The target is a transcriptional regulator from Listeria monocytogenes, possibly a single domain of it.

Target sequence: NIRIDFSIHTLPIKVTILSTISNETAVFDFMRYFSSYYNLEILNQVDPVVDLYISDFSVSPEVLTSLRINQPIIYVNTRWLESDYVKINDNLAKIARKKFIANKKD

Starting minibinder sequence: SIDELESAIDELERMVESGEASVEDLKKAVKKALKSFKRFLDKIEKRGEDEEKRKRLRRLGKRLLIVTHKVEQRRSQ

Here is the predicted structure of the unmutated complex.
């Protein structure tokens, strides 16, 4: 009967935010909204260790293949709407659960 | 070299911002940069380059992703 607390007991969720307008503002707003709920680490790179990409633009399959991006990508509006925050939260919760389960097996 | 790839990406970013280059020239430069990036990524996977080179290439990957999208937007006009 393990009590799960996603904000305290999970390994860092590694996120890369892709924005053509203002990456710094998007990162700031993301962390301000979610950092009290999840253990988060923002990466400024395309990397196999990234758990989640959040992008305000579509990425073609050819580009994804060329850059070897195989991880989940959440597509959001240029100005993030409430529905975008809900979608992000749903994905963060799934990832946090997976990391908690993996960590407890050790 | 990774320096040459970085210079190509720098030039792409500048050309997109200035608006002076033709869409066709931009598309050719993007295609060349993507192929070059893939070659370096393959080499790093096989040879195990030092961590600094891996980090540098990965940051260039993000820049290339963004500039490629900007070029695609001009094509759609």
């Amino acid at each position: 009967n393990i009590r799960i607390d996603f904000s305290i007991h999970t390994l860092p969720i590694k996120v890369t935010i892709l924005s053509t307008i203002s990456n710094e503002t998007a990162v700031f707003d993301f962390m301000r909204y979610f950092s009290s709920y999840y253990n988060l680490e923002i990466l400024n790179q395309v990397d196999p260790v990234v758990d989640l990409y959040i992008s305000d633009f579509s990425v073609s399959p050819e580009v994804l293949t060329s850059l070897r991006i195989n991880q989940p990508i959440i597509y959001v509006n240029t100005r993030w709407l409430e529905s975008d925050y809900v979608k992000i939260n749903d994905n963060l919760a799934k990832i946090a659960r997976k990391k908690f389960i993996a960590n407890k097996k050790d | 070299s990774i320096d040459e790839l970085e210079s190509a990406i720098d030039e792409l970013e500048r050309m997109v911002e200035s608006g002076e280059a033709s869409v066709e020239d931009l598309k050719k430069a993007v295609k060349k940069a993507l192929k070059s990036f893939k070659r370096f990524l393959d080499k790093i996977e096989k040879r195990g380059e030092d961590e600094e080179k891996r980090k540098r290439l990965r940051r260039l990957g993000k820049r290339l992703l963004i500039v490629t999208h900007k070029v695609e937007q001009r094509r759609s006009q």

All structures and binding changes described here are predictions of a computational model, not experimental observations.

The binder's K38, on helix 2, sits near the like charge of target R68. What does K38R do?

The calculation is essentially indifferent, and the starting design remains the incumbent. The arginine only grazes target S66 and keeps the positive charge, which may be why little changes.

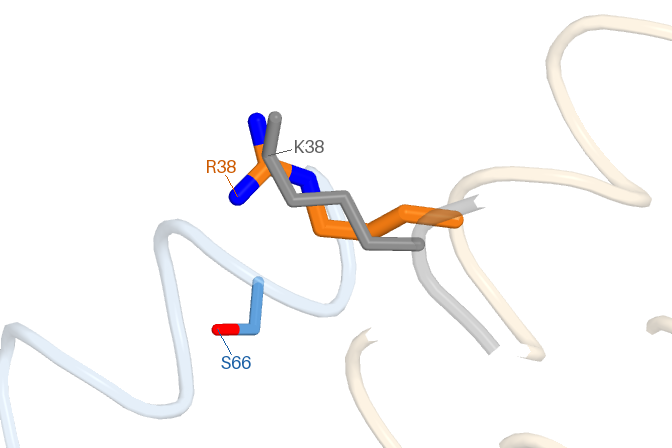
K38R beside target S66, with the old side chain in gray, the new one in orange and the target in blue. Here and below, any dashes link polar atoms that lie close in one sampled model; the text goes by what most predictions agree on, which may be fewer bonds.

On binder helix 3, K62 lies against target L18, N44 and Q45 and hydrogen-bonds to N23, N44 and the I17 backbone. How does K62V fare?

It is favored by the calculation and becomes the incumbent. Valine gives up the hydrogen bonds but still meets target L18 and Q45. Binder L65 gains contact with target V59 and I69, and binder L34 with target V63. A compact nonpolar residue probably lets the neighboring surface seat more closely.

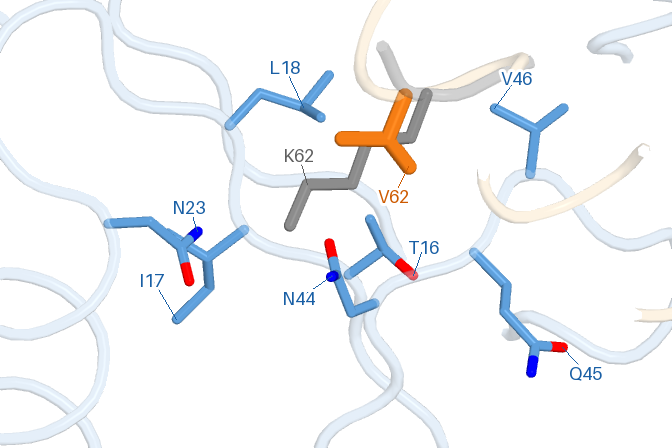
K62V among target T16, I17, L18, N23, N44, Q45 and V46.

Binder R58 runs along target Q45, V46 and D47, with a backbone-to-backbone hydrogen bond to V46 and a salt bridge to D47. What follows from R58Q?

Predicted stability is about the same, so R58 stays. Glutamine preserves the packing and backbone bond, and its hydrogen bond to target D47 seems an adequate substitute for the salt bridge.

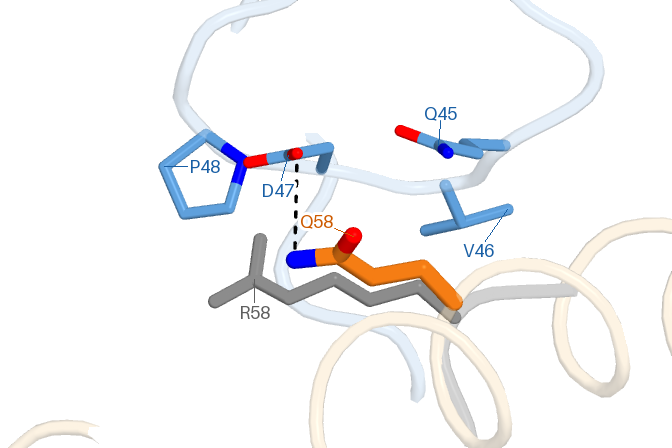
R58Q with target Q45, V46, D47 and P48.

Binder V62 touches target L18 and Q45, while binder L65 nestles among target L18, V59, L67 and I69. What happens with V62R/L65R?

The pair is strongly disfavored by the calculation and is dropped. No reliable bound arrangement emerges. Burying charge in a hydrophobic patch is a likely cause, although this round cannot separate the edits.

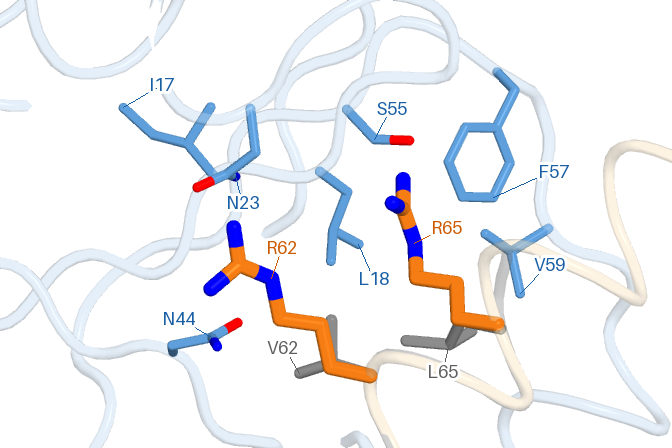
V62R/L65R laid onto the incumbent's pose, near target L18, N23, N44, F57 and V59.

Binder F37 rests on target L67, binder D42 pairs with target R68, binder L65 fills the hydrophobic patch, and binder T68 brushes target V63. What is the effect of F37I/D42P/L65Q/T68I?

It is predicted to destabilize the complex greatly, and the incumbent stands. The model cannot place this binder with confidence. Proline removes a salt-bridging group and may distort helix 2, while glutamine brings polarity to the patch; either could be responsible.

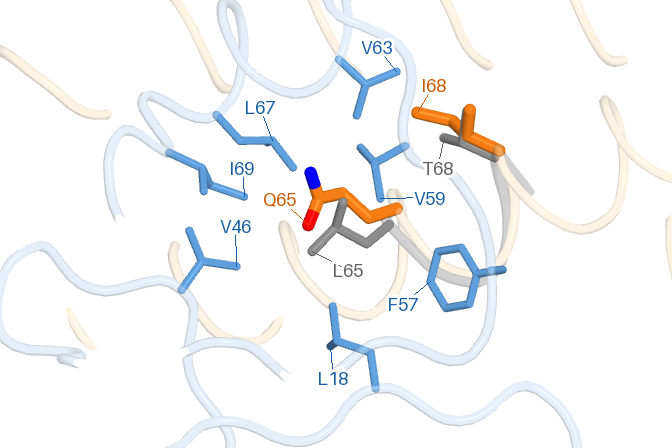
L65Q and T68I superimposed on the incumbent's pose, with target L18, F57, V59, V63, L67 and I69.

Binder L41 leans on target R68, and binder I66 on target F57. Binder R59 skims target N44 and Q45, as binder L64 does target L67. How does L41F/R59F/L64Y/I66R compare?

The calculation disfavors it, so it is set aside. The binder's F41 meets target L67 and R68, its F59 target Q45, and its Y64 target V63, while its R66 hydrogen-bonds to target N23 and the S19 backbone. However, binder L65 loses target I69, suggesting that added bulk at the rim disturbs the central packing.

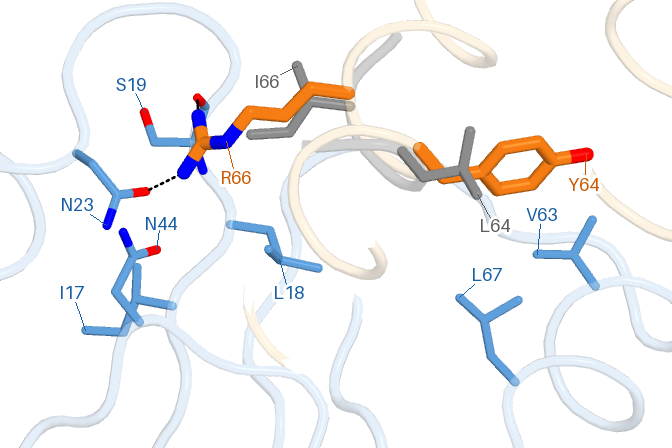
I66R and L64Y with target L18, S19, N23, V63 and L67.

Binder L34 contacts target V63 and S66, binder R58 holds the target's Q45 to D47 stretch, and binder R59 and L64 make only glancing contact. Where does L34Y/R58Y/R59H/L64S lead?

It is heavily disfavored by the calculation, leaving the incumbent in place. There is no trustworthy pose, so contacts cannot explain the result. The tyrosines may be hard to accommodate, but that is conjecture.

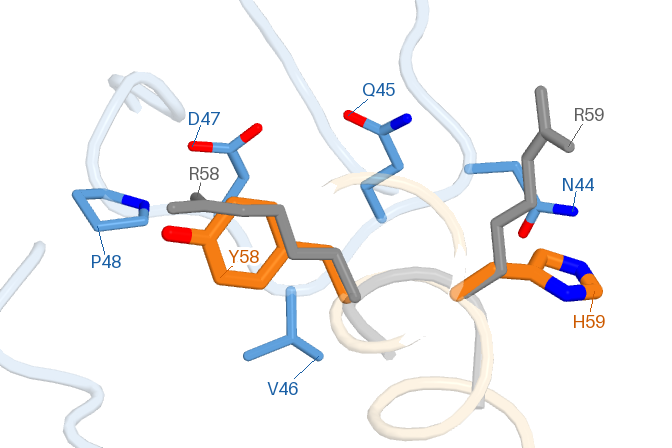
R58Y and R59H beside target N44, Q45, V46, D47 and P48.

With binder F37 against target L67 and binder R58 salt-bridged to target D47, what comes of F37H/R58K?

The pair is predicted to stabilize the complex, and both edits are carried forward. Histidine still touches target L67, and lysine keeps the packing, backbone bond and salt bridge of the arginine. Binder L34 shifts from target V63 and S66 to L67. Such similar contacts do not reveal why the pair helps or which edit matters.

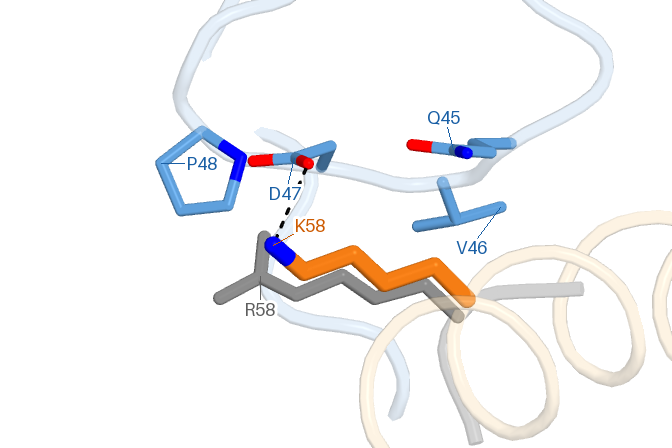
R58K alongside target Q45, V46, D47 and P48.

Binder L65 is surrounded by target L18, V59, L67 and I69. What does the model make of L65F?

It predicts a large destabilization, and leucine is retained. This edit alone leaves the binder without a dependable pose. Since phenylalanine is also hydrophobic, the site apparently selects for size and shape, and a rigid ring may not fit.

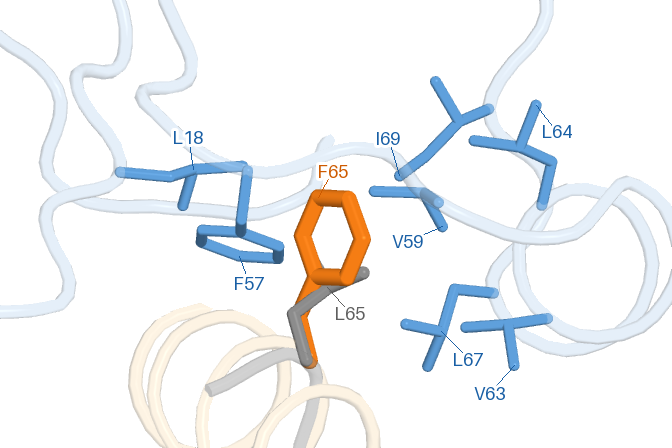
L65F amid target L18, F57, V59, V63, L64, L67 and I69.

The binder's L34 touches target L67, its L41 target R68, its K58 target Q45 through D47, and its V62 target L18 and Q45. What results from L34F/L41I/K58E/V62T?

The calculation strongly disfavors the set, and none of it is kept. Binder F34 spreads over target V63, S66 and L67, and binder I41 stays on target R68. Binder E58 hydrogen-bonds to target Q45 but loses the backbone bond and faces the like charge of target D47. Binder T62 bonds to the target V46 backbone but leaves L18, and binder L65 exchanges target I69 for F57. Repulsion and altered hydrophobic packing plausibly outweigh the gains.

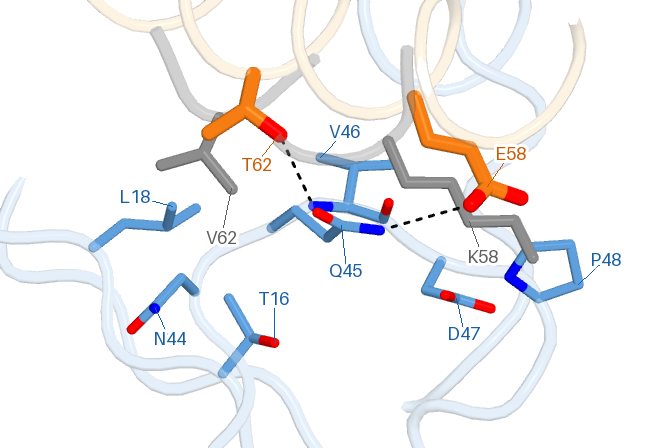
K58E and V62T with target L18, N44, Q45, V46 and D47.

Binder K38 still lies close to the positive charge of target R68. How does K38S turn out?

The edit is predicted to stabilize the complex and joins the incumbent. Serine hydrogen-bonds to target R68, although binder E45 loses its salt bridge to that residue. Replacing repulsion with a hydrogen bond is the likely benefit, consistent with arginine having offered no improvement.

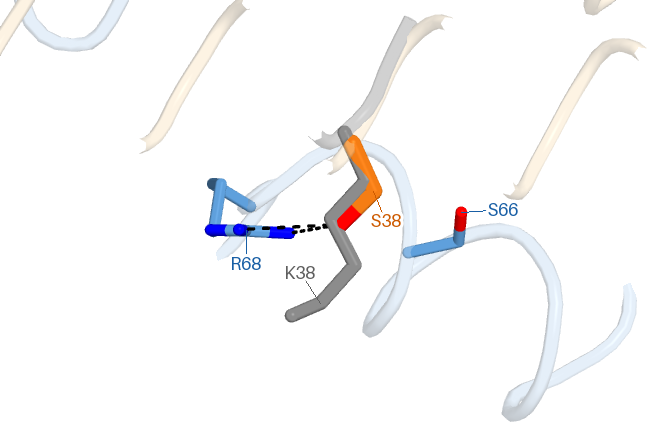
K38S next to target S66 and R68.

Binder L34 now grazes target V63 and S66, and binder G61 grazes target V46 and L67. Binder L41 lies on target R68, and binder L65 occupies the hydrophobic patch. What about L34M/L41R/G61E/L65K?

A severe destabilization is predicted, so the incumbent is unchanged. The model finds no convincing docking. Charges in and beside the patch, or an arginine facing target R68, could each contribute.

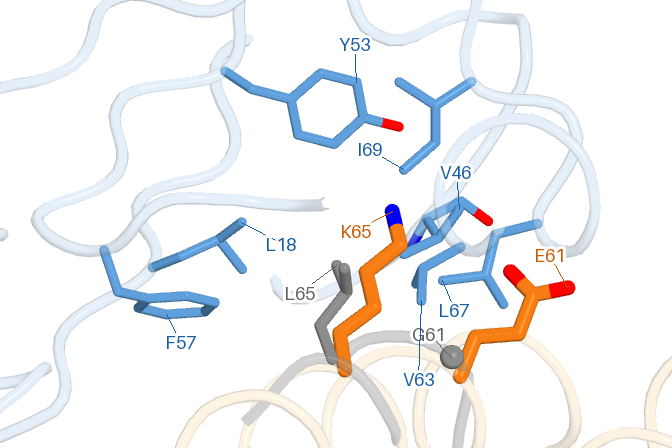
L65K and G61E placed on the incumbent's pose, near target L18, V46, F57, L67 and I69.

Neither M15 on binder helix 1 nor I44 on binder helix 2 has a lasting contact with the target. What does M15L/I44L bring?

The calculation shows no real preference, and the edits are not adopted. Both leucines also lack steady target contacts, which fits a neutral result for conservative replacements.

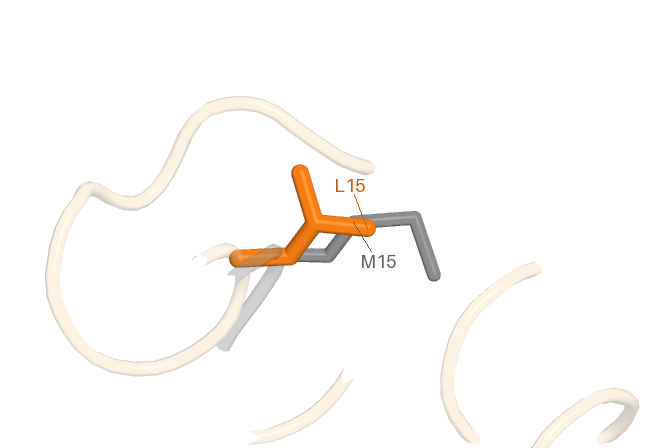
M15L, with no target residue near enough to draw.

Binder V62 sits against target L18 and Q45. What is predicted for V62A?

The complex is predicted to be greatly destabilized, and valine stays. Alanine reaches target Q45 but not L18, and binder L65 loses target I69. Valine's advantage over lysine therefore seems to involve more than being smaller: the position appears to need enough nonpolar bulk to reach target L18.

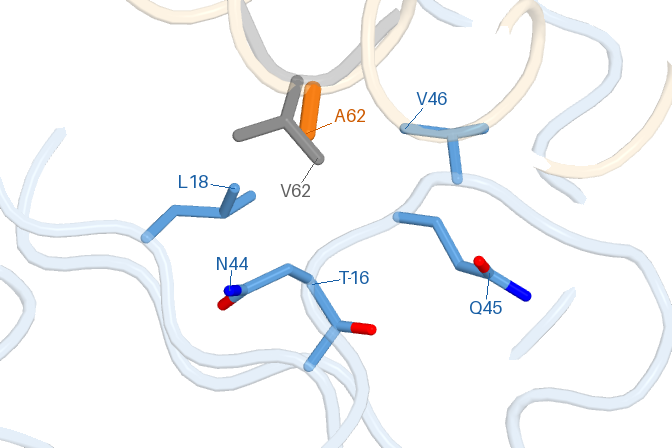
V62A with target T16, L18, N44, Q45 and V46.

Binder I66 contacts target F57, binder T68 lightly touches target V63, and binder R75 has no regular partner on the target. How does I66K/T68S/R75A do?

It is favored by the calculation and becomes the incumbent. Binder K66 keeps target F57 while hydrogen-bonding to N23 and the S19 backbone. Contacts at binder positions 68 and 75 are unchanged, and binder L34 gains target S66. Lysine's aliphatic stem and polar tip may suit this mixed surface, whereas the earlier arginine made similar bonds without retaining target F57. Neither round isolates that edit, however.

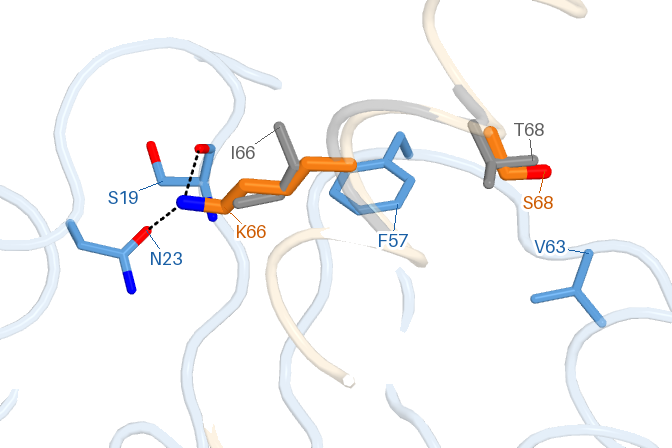
I66K and T68S with target S19, N23, F57 and V63.

Binder E45 has only marginal contact with target R68, and binder K28, R54 and R56 have no persistent target contact. What is the outcome of K28R/E45A/R54T/R56K?

The set is predicted to stabilize the complex and is kept. None of the new residues steadily touches the target, though binder L34 gains target V63. The contacts leave the improvement largely unexplained.

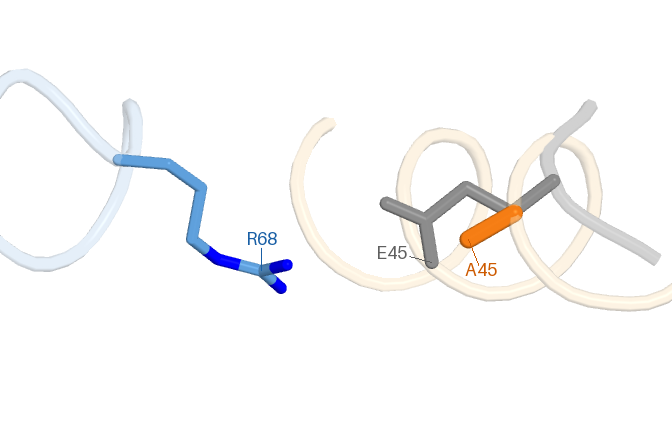
E45A near target R68.

This incumbent is the best design overall, strongly favored by the calculation over the start. It carries K28R/F37H/K38S/E45A/R54T/R56K/R58K/K62V/I66K/T68S/R75A.

Final sequence: SIDELESAIDELERMVESGEASVEDLKRAVKKALKSHSRFLDKIAKRGEDEEKTKKLKRLGVRLLKVSHKVEQRASQ

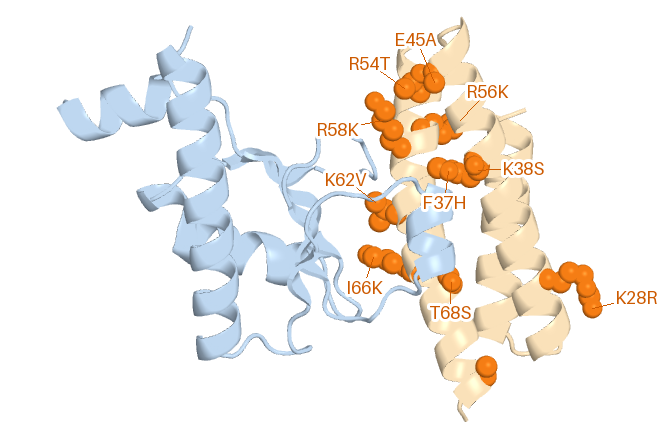
The final complex, with the target in pale blue, the binder in pale orange and side chains that differ from the start as orange spheres.

The predictions favor a binder with closely fitted aliphatic residues on helix 3: leucine at 65 against target L18, F57, V59, L67 and I69, and valine at 62 against target L18 and Q45. Binder position 58 suits a side chain that can pair with or hydrogen-bond to target D47 while the backbone bonds to target V46. Lysine at binder 66 links target F57 and N23, though its support comes from a combined edit, and binder H69 also rests on target F57.

On helix 2, the favored design covers target L67 with binder L34 and H37. It surrounds target R68 with a small neutral hydrogen-bonding residue at binder 38, leucine at 41 and aspartate at 42.

The predictions argue most directly against phenylalanine at binder 65 and alanine at 62, and they prefer losing the lysines at 38 and 62. Less certainly, the combined edits warn against polar or charged residues at binder 65, like charges facing target D47 or R68, proline in helix 2, and extra aromatic bulk around the rim.